User: The target is thioredoxin from Mycenaceae: MPVTPITDFKHFYQVINSDTPVVIDFWAPWCMPCKVISPIFEKFSDQEENAGLGFYKVDTEANEQAMEEAAVRVMPTFMVFHKGNKLDETAGAYPSKLADMIKKHAPAAPTDSEKVDGV

The starting minibinder is: DKNKKLIKKAIRFFQFIFFNLKEFRKFLIENGASKDDIIEALEFFGRHQAKKLEKRLKGNEKLYKKFKKKLDYMMKFYLELILKQFEELNQ

Computed backbone of the complex, before any changes:
Amino acid sequence: MPVTPITDFKHFYQVINSDTPVVIDFWAPWCMPCKVISPIFEKFSDQEENAGLGFYKVDTEANEQAMEEAAVRVMPTFMVFHKGNKLDETAGAYPSKLADMIKKHAPAAPTDSEKVDGV
Amino acid sequence: DKNKKLIKKAIRFFQFIFFNLKEFRKFLIENGASKDDIIEALEFFGRHQAKKLEKRLKGNEKLYKKFKKKLDYMMKFYLELILKQFEELNQ
């Protein structure tokens, strides 16, 4: 699934209160590390193992209220929300930390946990 | 009051710049950015912060010029620091 842009603060509020856990990429046009890690974030959003997690992005220059409400200090910052609660965050352009956070919060895939062996 | 609020916003603005310049320096050096990429990234960052400062201080030209001078000095200092580190690592 493509990463969905959050267009304003009302949209941000709806997303963080989702019944589905969501991960949000807080980025800015001036942020070179954001340019490097954004394609990696898009790749994670397209992986089937992550399909239970909603993937969103916020342009902090276009949505300053969302940036202030989330207390973002460093670009990029990635945060996980579920039902209005911030569950996790990682700051900086560190692909392995981002991958670990996404894996931690993505719902488990049902296909491999139900093996066919009878007894 | 309004003066205390404005000073607090200015402190947060420059703290934001400081923290992101530290992270930019680490990122650019660790990921082998070219000299031209470093210059472009920091100039782009600086231009965006200058526009934000101008917008927030619209109607207060004297204070804008004062903070703009501080911003320009900070950007020049960090650009020179990063370029010096880049040259030392790539000798």

Where do they meet?

Expert: Binder helices 1 and 2 cover a hydrophobic target patch around W30, M32 and P33. On helix 1, F16 touches target W30, M67 and M75, and N20 hydrogen-bonds to the backbone of target R73 and M75. On helix 2, F44, F45 and H48 surround target W30, and K52 pairs with target E61. All structures and binding outcomes here are computed estimates, not measurements.

User: Binder F19, on helix 1, only grazes target V74. Is binding impaired by F19D?

Expert: Not at all; predicted binding is enhanced. D19 forms a salt bridge with target R73, so a charge pair probably contributes more here than an underused ring. This mutant becomes the baseline.

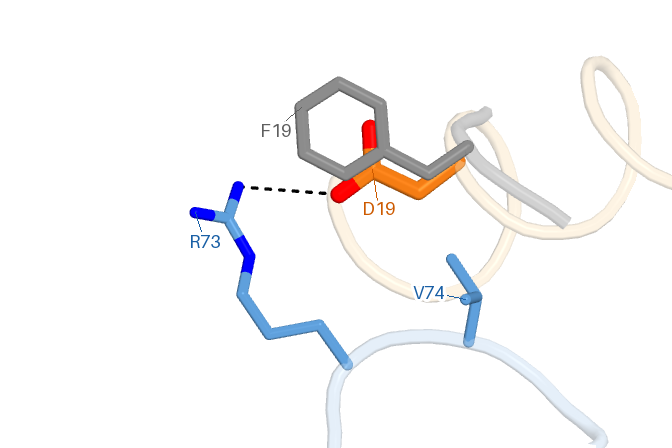
F19D near target R73 and V74, with the old side chain gray, the new one orange and target residues blue. Dashes in these pictures mark polar contacts in a single prediction; some don't hold up in repeat predictions, and the text doesn't count them.

User: D19 pairs with target R73, while on helix 2, F45 touches target W30 and R56 pairs with target E64. Does D19E/F45I/R56K compromise recognition?

Expert: Yes, severely, in the prediction: no reliable bound arrangement emerges. Both charges are conserved, so losing the ring against target W30 is a plausible cause, but no change is isolated. The baseline stays.

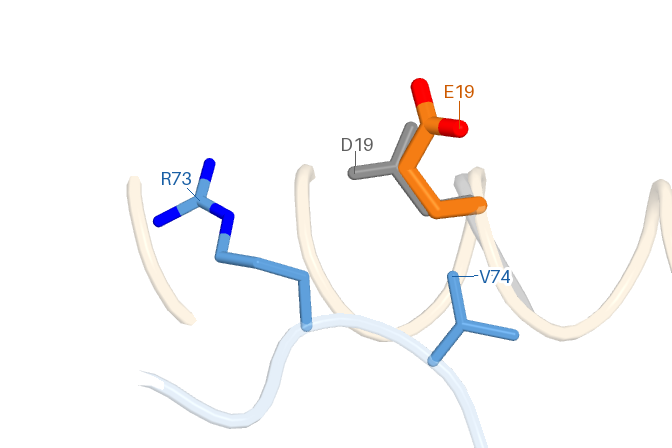
D19E beside target R73 and V74.

User: L28 on helix 1 rests against target M32, and K55 on helix 2 has no stable partner. What happens with L28Y/K55R?

Expert: Predicted binding improves, and both changes carry forward. R55 forms a salt bridge with target E64, whereas Y28 only brushes target M32 and binder K26 loses its hydrogen bond to target Y94. Arginine's reach may explain the gain, though the changes come together.

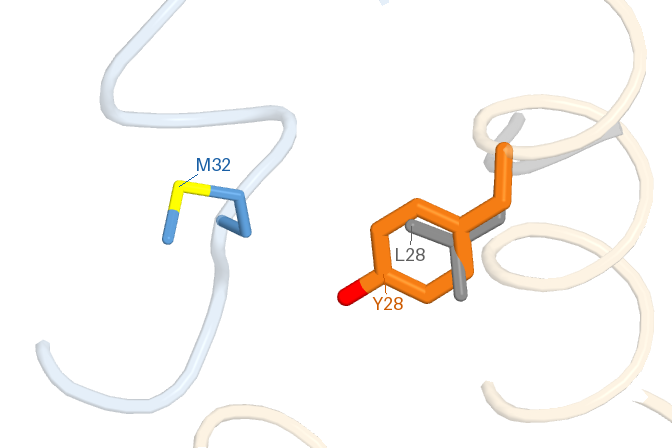
L28Y beside target M32.

User: F13 on helix 1 has no target partner. On helix 2, A41 skims target W30 and M32, and F44 touches target P29 and W30. Should I expect F13I/A41N/F44K to leave binding intact, or change it?

Expert: Expect a change for the better, giving a new baseline. I13 stays out of contact, N41 packs against target M32, and K44 keeps target W30 despite the like-charged target K35 nearby. Binder D37 gains target M32, K26 regains target Y94 and R56 pairs with target E68, while N20's packing on target W30 and K52's bridge to target E61 disappear. Better coverage of the methionine may help.

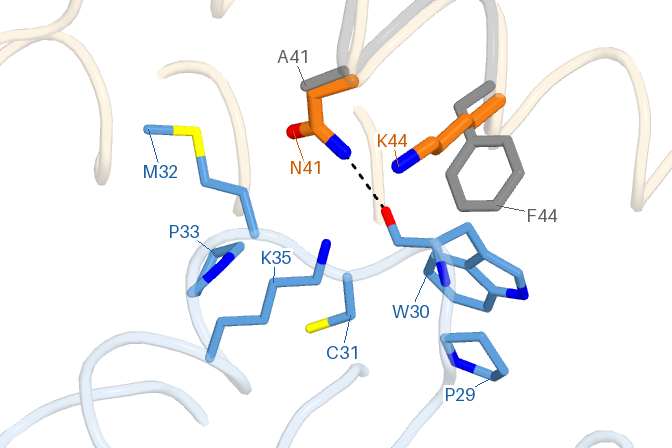
F44K and A41N near target P29, W30, M32 and K35.

User: N41 lies against target M32, and Q49, also on helix 2, grazes target W30. Is binding impaired by N41D/Q49N?

Expert: Yes, predicted binding is greatly impaired, so both are dropped. D41 still touches target M32, but binder D37 no longer does, and N49 has no lasting contact. A carboxylate may be costly to bury beside methionine, though the shorter residue 49 could also matter.

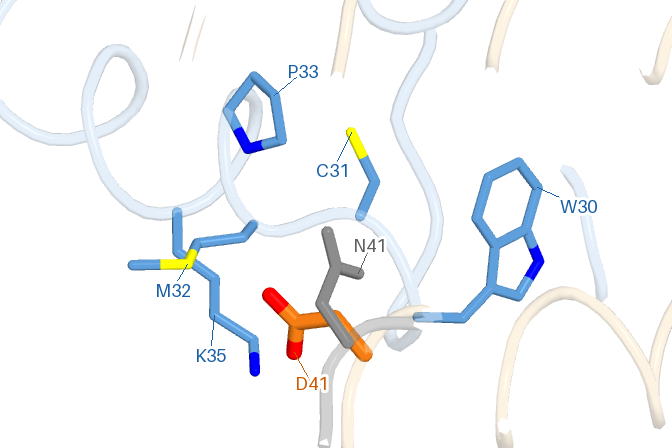
N41D near target W30, M32 and K35.

User: K52 on helix 2 just reaches target E64; K22 on helix 1 and Q85 on helix 3 have no partners. Does K22E/K52W/Q85E compromise recognition?

Expert: No, predicted recognition is about the same, and the baseline stays. W52 hydrogen-bonds to target E64 and packs against it and target M67, as suits an indole's NH and broad face. Both glutamates stay out of contact. The added contacts bring no clear net benefit.

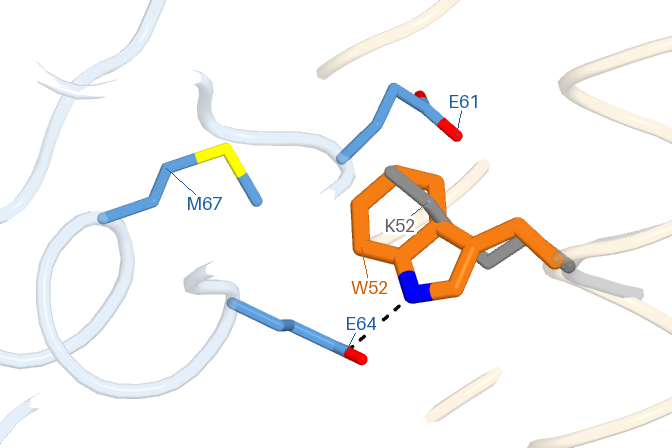
K52W near target E61, E64 and M67.

User: F14 on helix 1 makes no lasting target contact. What happens with F14L?

Expert: Computed binding stays level, so it isn't kept. L14 is also off the interface. Binder K26 loses its bond to target Y94, suggesting that bond is dispensable.

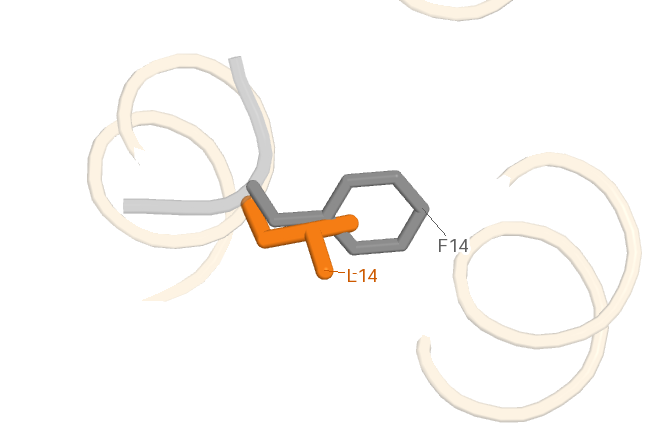
F14L, with no target residue close enough to draw.

User: K52 grazes target E64, and L79 on helix 3 has no partner. Should I expect K52W/L79E to leave binding intact, or change it?

Expert: Expect it intact, with no new baseline. W52 again bonds to target E64 and lies against target M67, while E79 stays clear of the target. Any benefit from tryptophan may be small or offset by its companion.

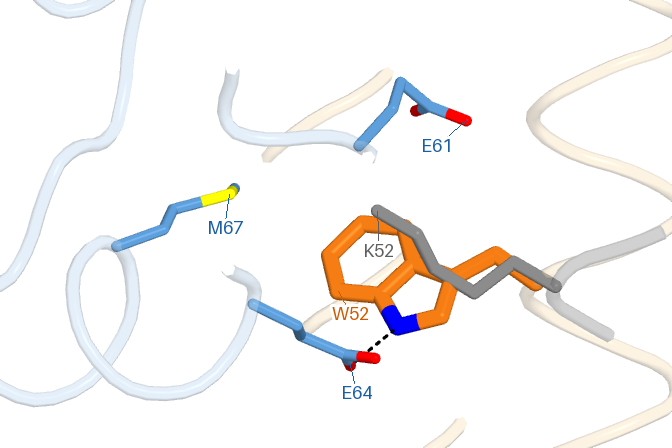
K52W beside target E61, E64 and M67.

User: On helix 1, E23 touches target V74 and hydrogen-bonds to target Y94, and F24 covers target W30, C31 and P33. N41 touches target M32. Is binding impaired by E23I/F24M/N41Q?

Expert: Yes, heavily, by prediction, and the mutant is discarded. I23 keeps target V74, but its side chain cannot hydrogen-bond. M24 retains only target W30, Q41 still meets target M32, and binder F27 loses target A93. Thinner packing around target P33 and the missing bond are both plausible causes.

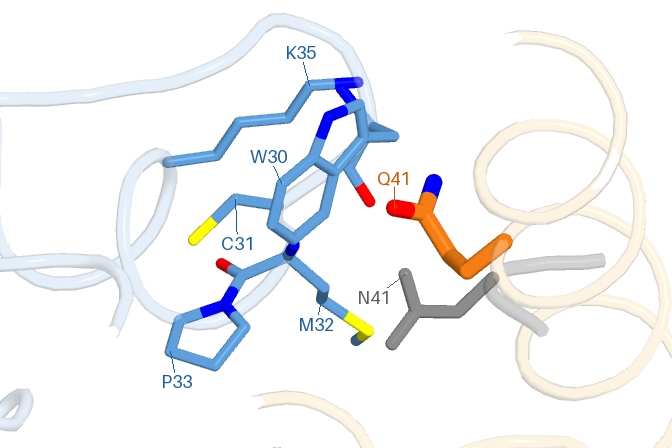
N41Q near target W30, M32 and P33.

User: I29 on helix 1 has no partner, and A33 in the following loop touches target M32. Does I29L/A33V compromise recognition?

Expert: No, predicted recognition improves, making this the baseline. V33 packs against target M32, L29 remains out of contact, and binder K26 loses its bond to target Y94. The larger valine may fit the methionine more snugly, although leucine could also steady the helix.

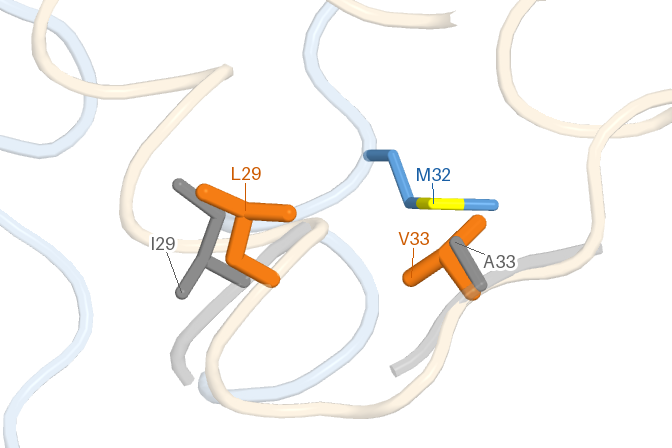
A33V and I29L, with target M32.

User: N3, at the start of helix 1, has no stable target contact. What happens with N3I?

Expert: Predicted binding deteriorates sharply, with no trustworthy docking, so N3 stays. Contacts don't explain this. Asparagine often stabilizes the beginning of a helix, so the effect might come through the binder's fold.

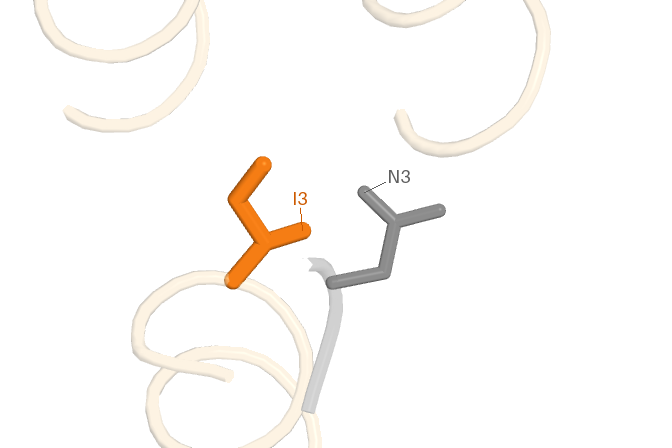
N3I laid onto the earlier design's pose, with no target residue close enough to draw.

User: D72 and E87 on helix 3 have no target partners. Should I expect D72I/E87K to leave binding intact, or change it?

Expert: Expect it intact; the baseline stands. Neither new residue engages the target, which probably explains why these substantial chemical changes matter so little.

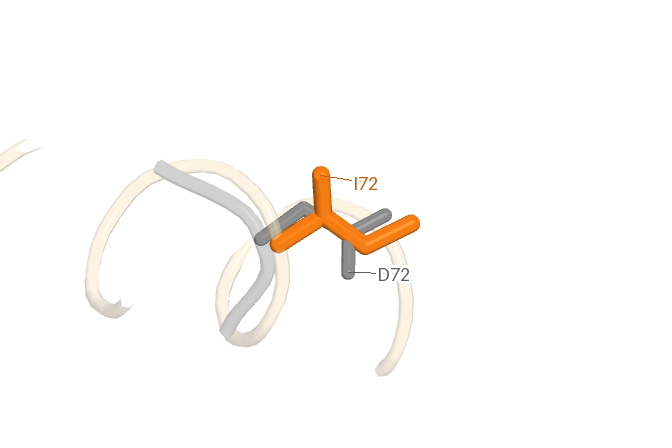
D72I, with no target residue within drawing range.

User: K52 brushes target E64 and M67, while L6 on helix 1 and D72 have no partners. Is binding impaired by L6K/K52W/D72I?

Expert: Yes, predicted binding is drastically impaired, with no credible complex, and the mutant is dropped. K52W and D72I are each tolerated in earlier mutants, so suspicion falls on L6K, whose charge might disrupt the binder's own packing.

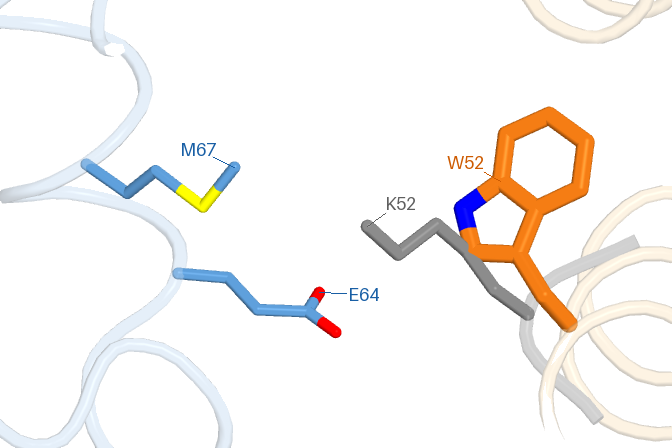
K52W laid onto the earlier design's pose, near target E64 and M67.

User: F27 on helix 1 spans target M32, P33, V36 and A93, and H48 on helix 2 touches target W30 and E61. Does F27I/H48N compromise recognition?

Expert: Yes, badly: the prediction finds no dependable binding arrangement, so the baseline stays. Each change replaces a ring with a smaller side chain, probably leaving gaps over the hydrophobic patch. Either could be responsible.

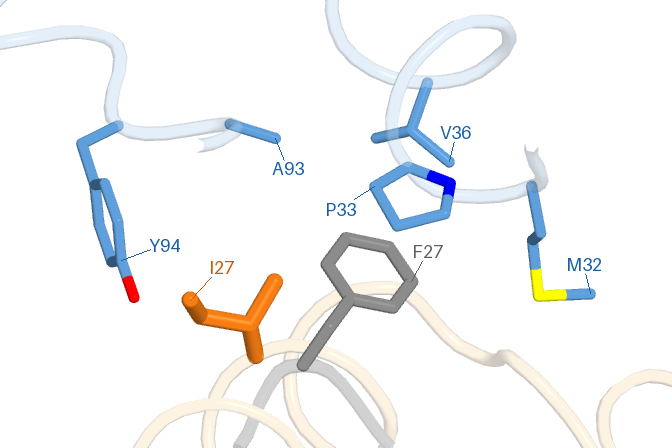
F27I laid onto the earlier design's pose, near target M32, P33, V36, A93 and Y94.

User: Loop residue G32 has no partner. K44 touches target W30, hydrogen-bonds to target P29's backbone and sits near target K35. What happens with G32R/K44E?

Expert: Computed binding stays level, and neither is kept. R32 finds no partner. E44 retains target W30 but loses the backbone bond, while binder D37 and H48 lose target M32 and E61, respectively. Relief of the charge repulsion may be offset by those losses.

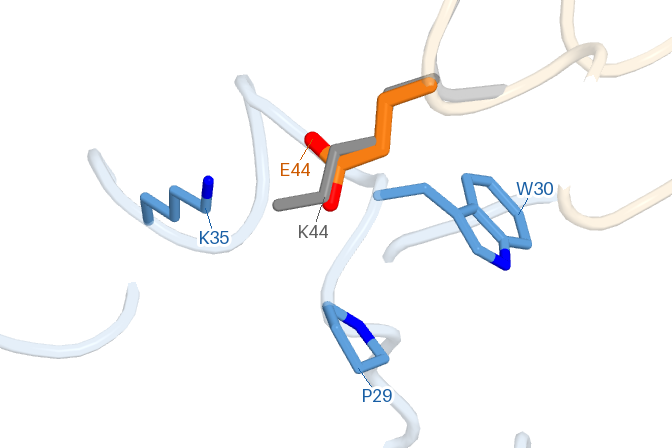
K44E near target P29, W30 and K35.

User: F24 touches target W30 and P33. On helix 2, E40 has no partner and R56 pairs with target E64 and E68. Should I expect F24L/E40K/R56K to leave binding intact, or change it?

Expert: Expect a change for the better, and a new baseline. L24 and K56 preserve those contacts, and K40 has none. Binder H48 gains packing on target P29 and a hydrogen bond to target E61, and K26 regains target Y94. Binder F16, F27 and D37 lose target M67, A93 and M32, respectively. The interface may settle more comfortably, but no single change can be credited.

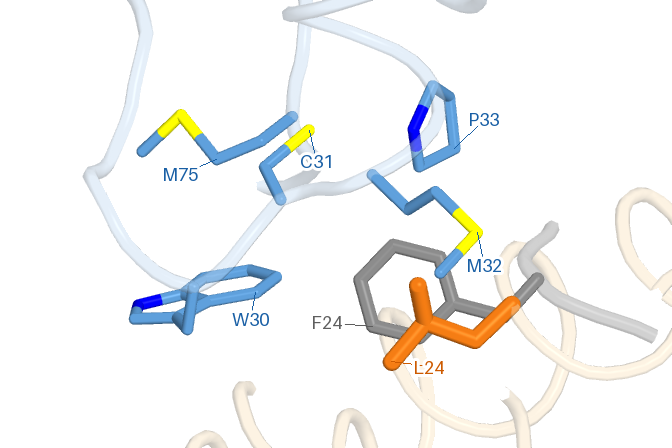
F24L near target W30, M32, P33 and M75.

User: F16 touches target W30, R73 and M75, and K44 still meets target P29 and W30. Is binding impaired by F16M/K44I?

Expert: No, predicted binding is preserved, though the baseline stays. M16 packs against target M67 and R73, and I44 keeps target W30. Binder K52 pairs with target E61, while H48 loses its bond there and its packing on target P29. The gains and losses seem to balance.

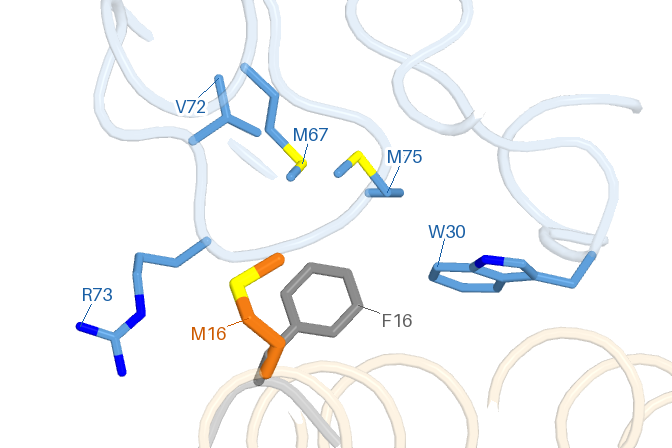
F16M near target W30, M67, R73 and M75.

User: K52 only skims target E61, E64 and M67, and Y78 on helix 3 has no partner. Does K52W/Y78W compromise recognition?

Expert: No, predicted recognition improves, and both carry forward. W52 hydrogen-bonds to target E64 and packs against it and target M67; W78 makes no lasting contact. Since earlier K52W mutants bring no gain, this one may depend on the altered baseline or on W78.

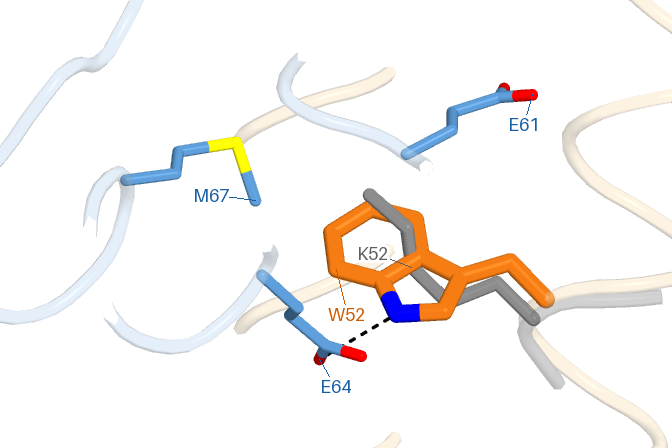
K52W with target E61, E64 and M67.

User: N20 touches target W30 and V74 and hydrogen-bonds to the backbone of target R73 and M75. F27 covers target M32, P33 and V36. What happens with N20D/F27I?

Expert: Predicted binding deteriorates greatly, leaving no convincing complex, and the baseline stays. Aspartate lacks asparagine's hydrogen-bond donor and would probably bury a charge. However, both mutants containing F27I fare badly, so losing that ring might suffice.

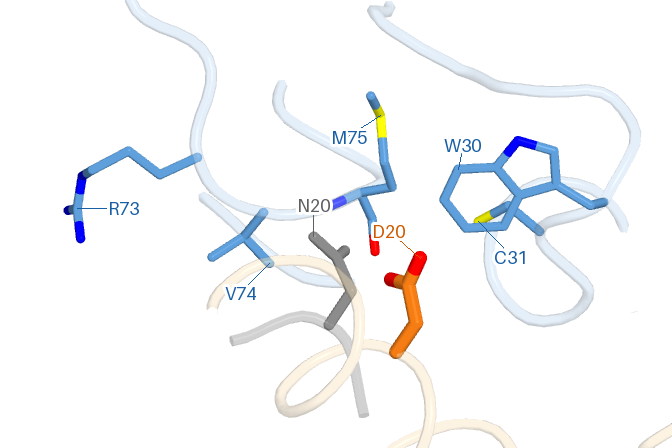
N20D laid onto the earlier design's pose, near target W30, R73, V74 and M75.

User: Which design is best overall?

Expert: The K52W/Y78W baseline, predicted to bind far better than the start, with a confidently modelled interface: DKNKKLIKKAIRIFQFIFDNLKELRKFYLENGVSKDDIIKNLEKFGRHQAKWLERKLKGNEKLYKKFKKKLDYMMKFWLELILKQFEELNQ

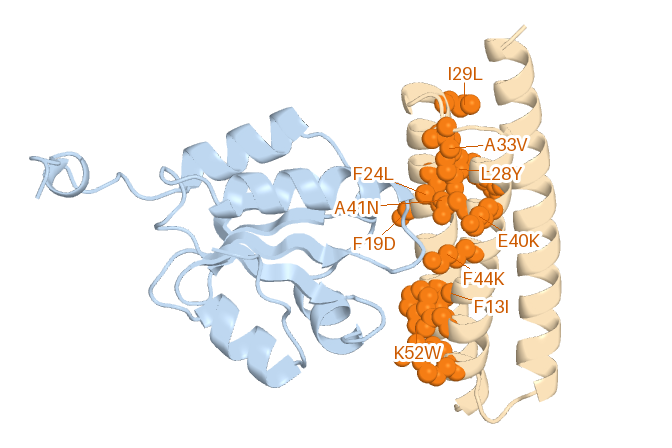
The final complex, with the target pale blue, the binder pale orange and side chains that differ from the start as orange spheres.

User: What does this target want from a binder?

Expert: The predictions favor close hydrophobic coverage of target W30, M32 and P33, supplied by binder F16, L24, F27, Y28, V33, F45 and H48. They favor neutral asparagines at binder 20 and 41, which hydrogen-bond to the target backbone. Around that patch, they favor complementary charges: binder D19 for target R73, and binder R55 and K56 for the acidic target E64 and E68. Binder W52 fits against target E64 and M67, though its benefit seems to depend on context, and position 44 tolerates varied side chains.

The predictions argue against losing the rings at binder 27, 45 and 48 or placing acids at 20 and 41, although all that evidence comes from combined changes. They also favor keeping binder N3 and probably L6, which appear to matter without touching the target.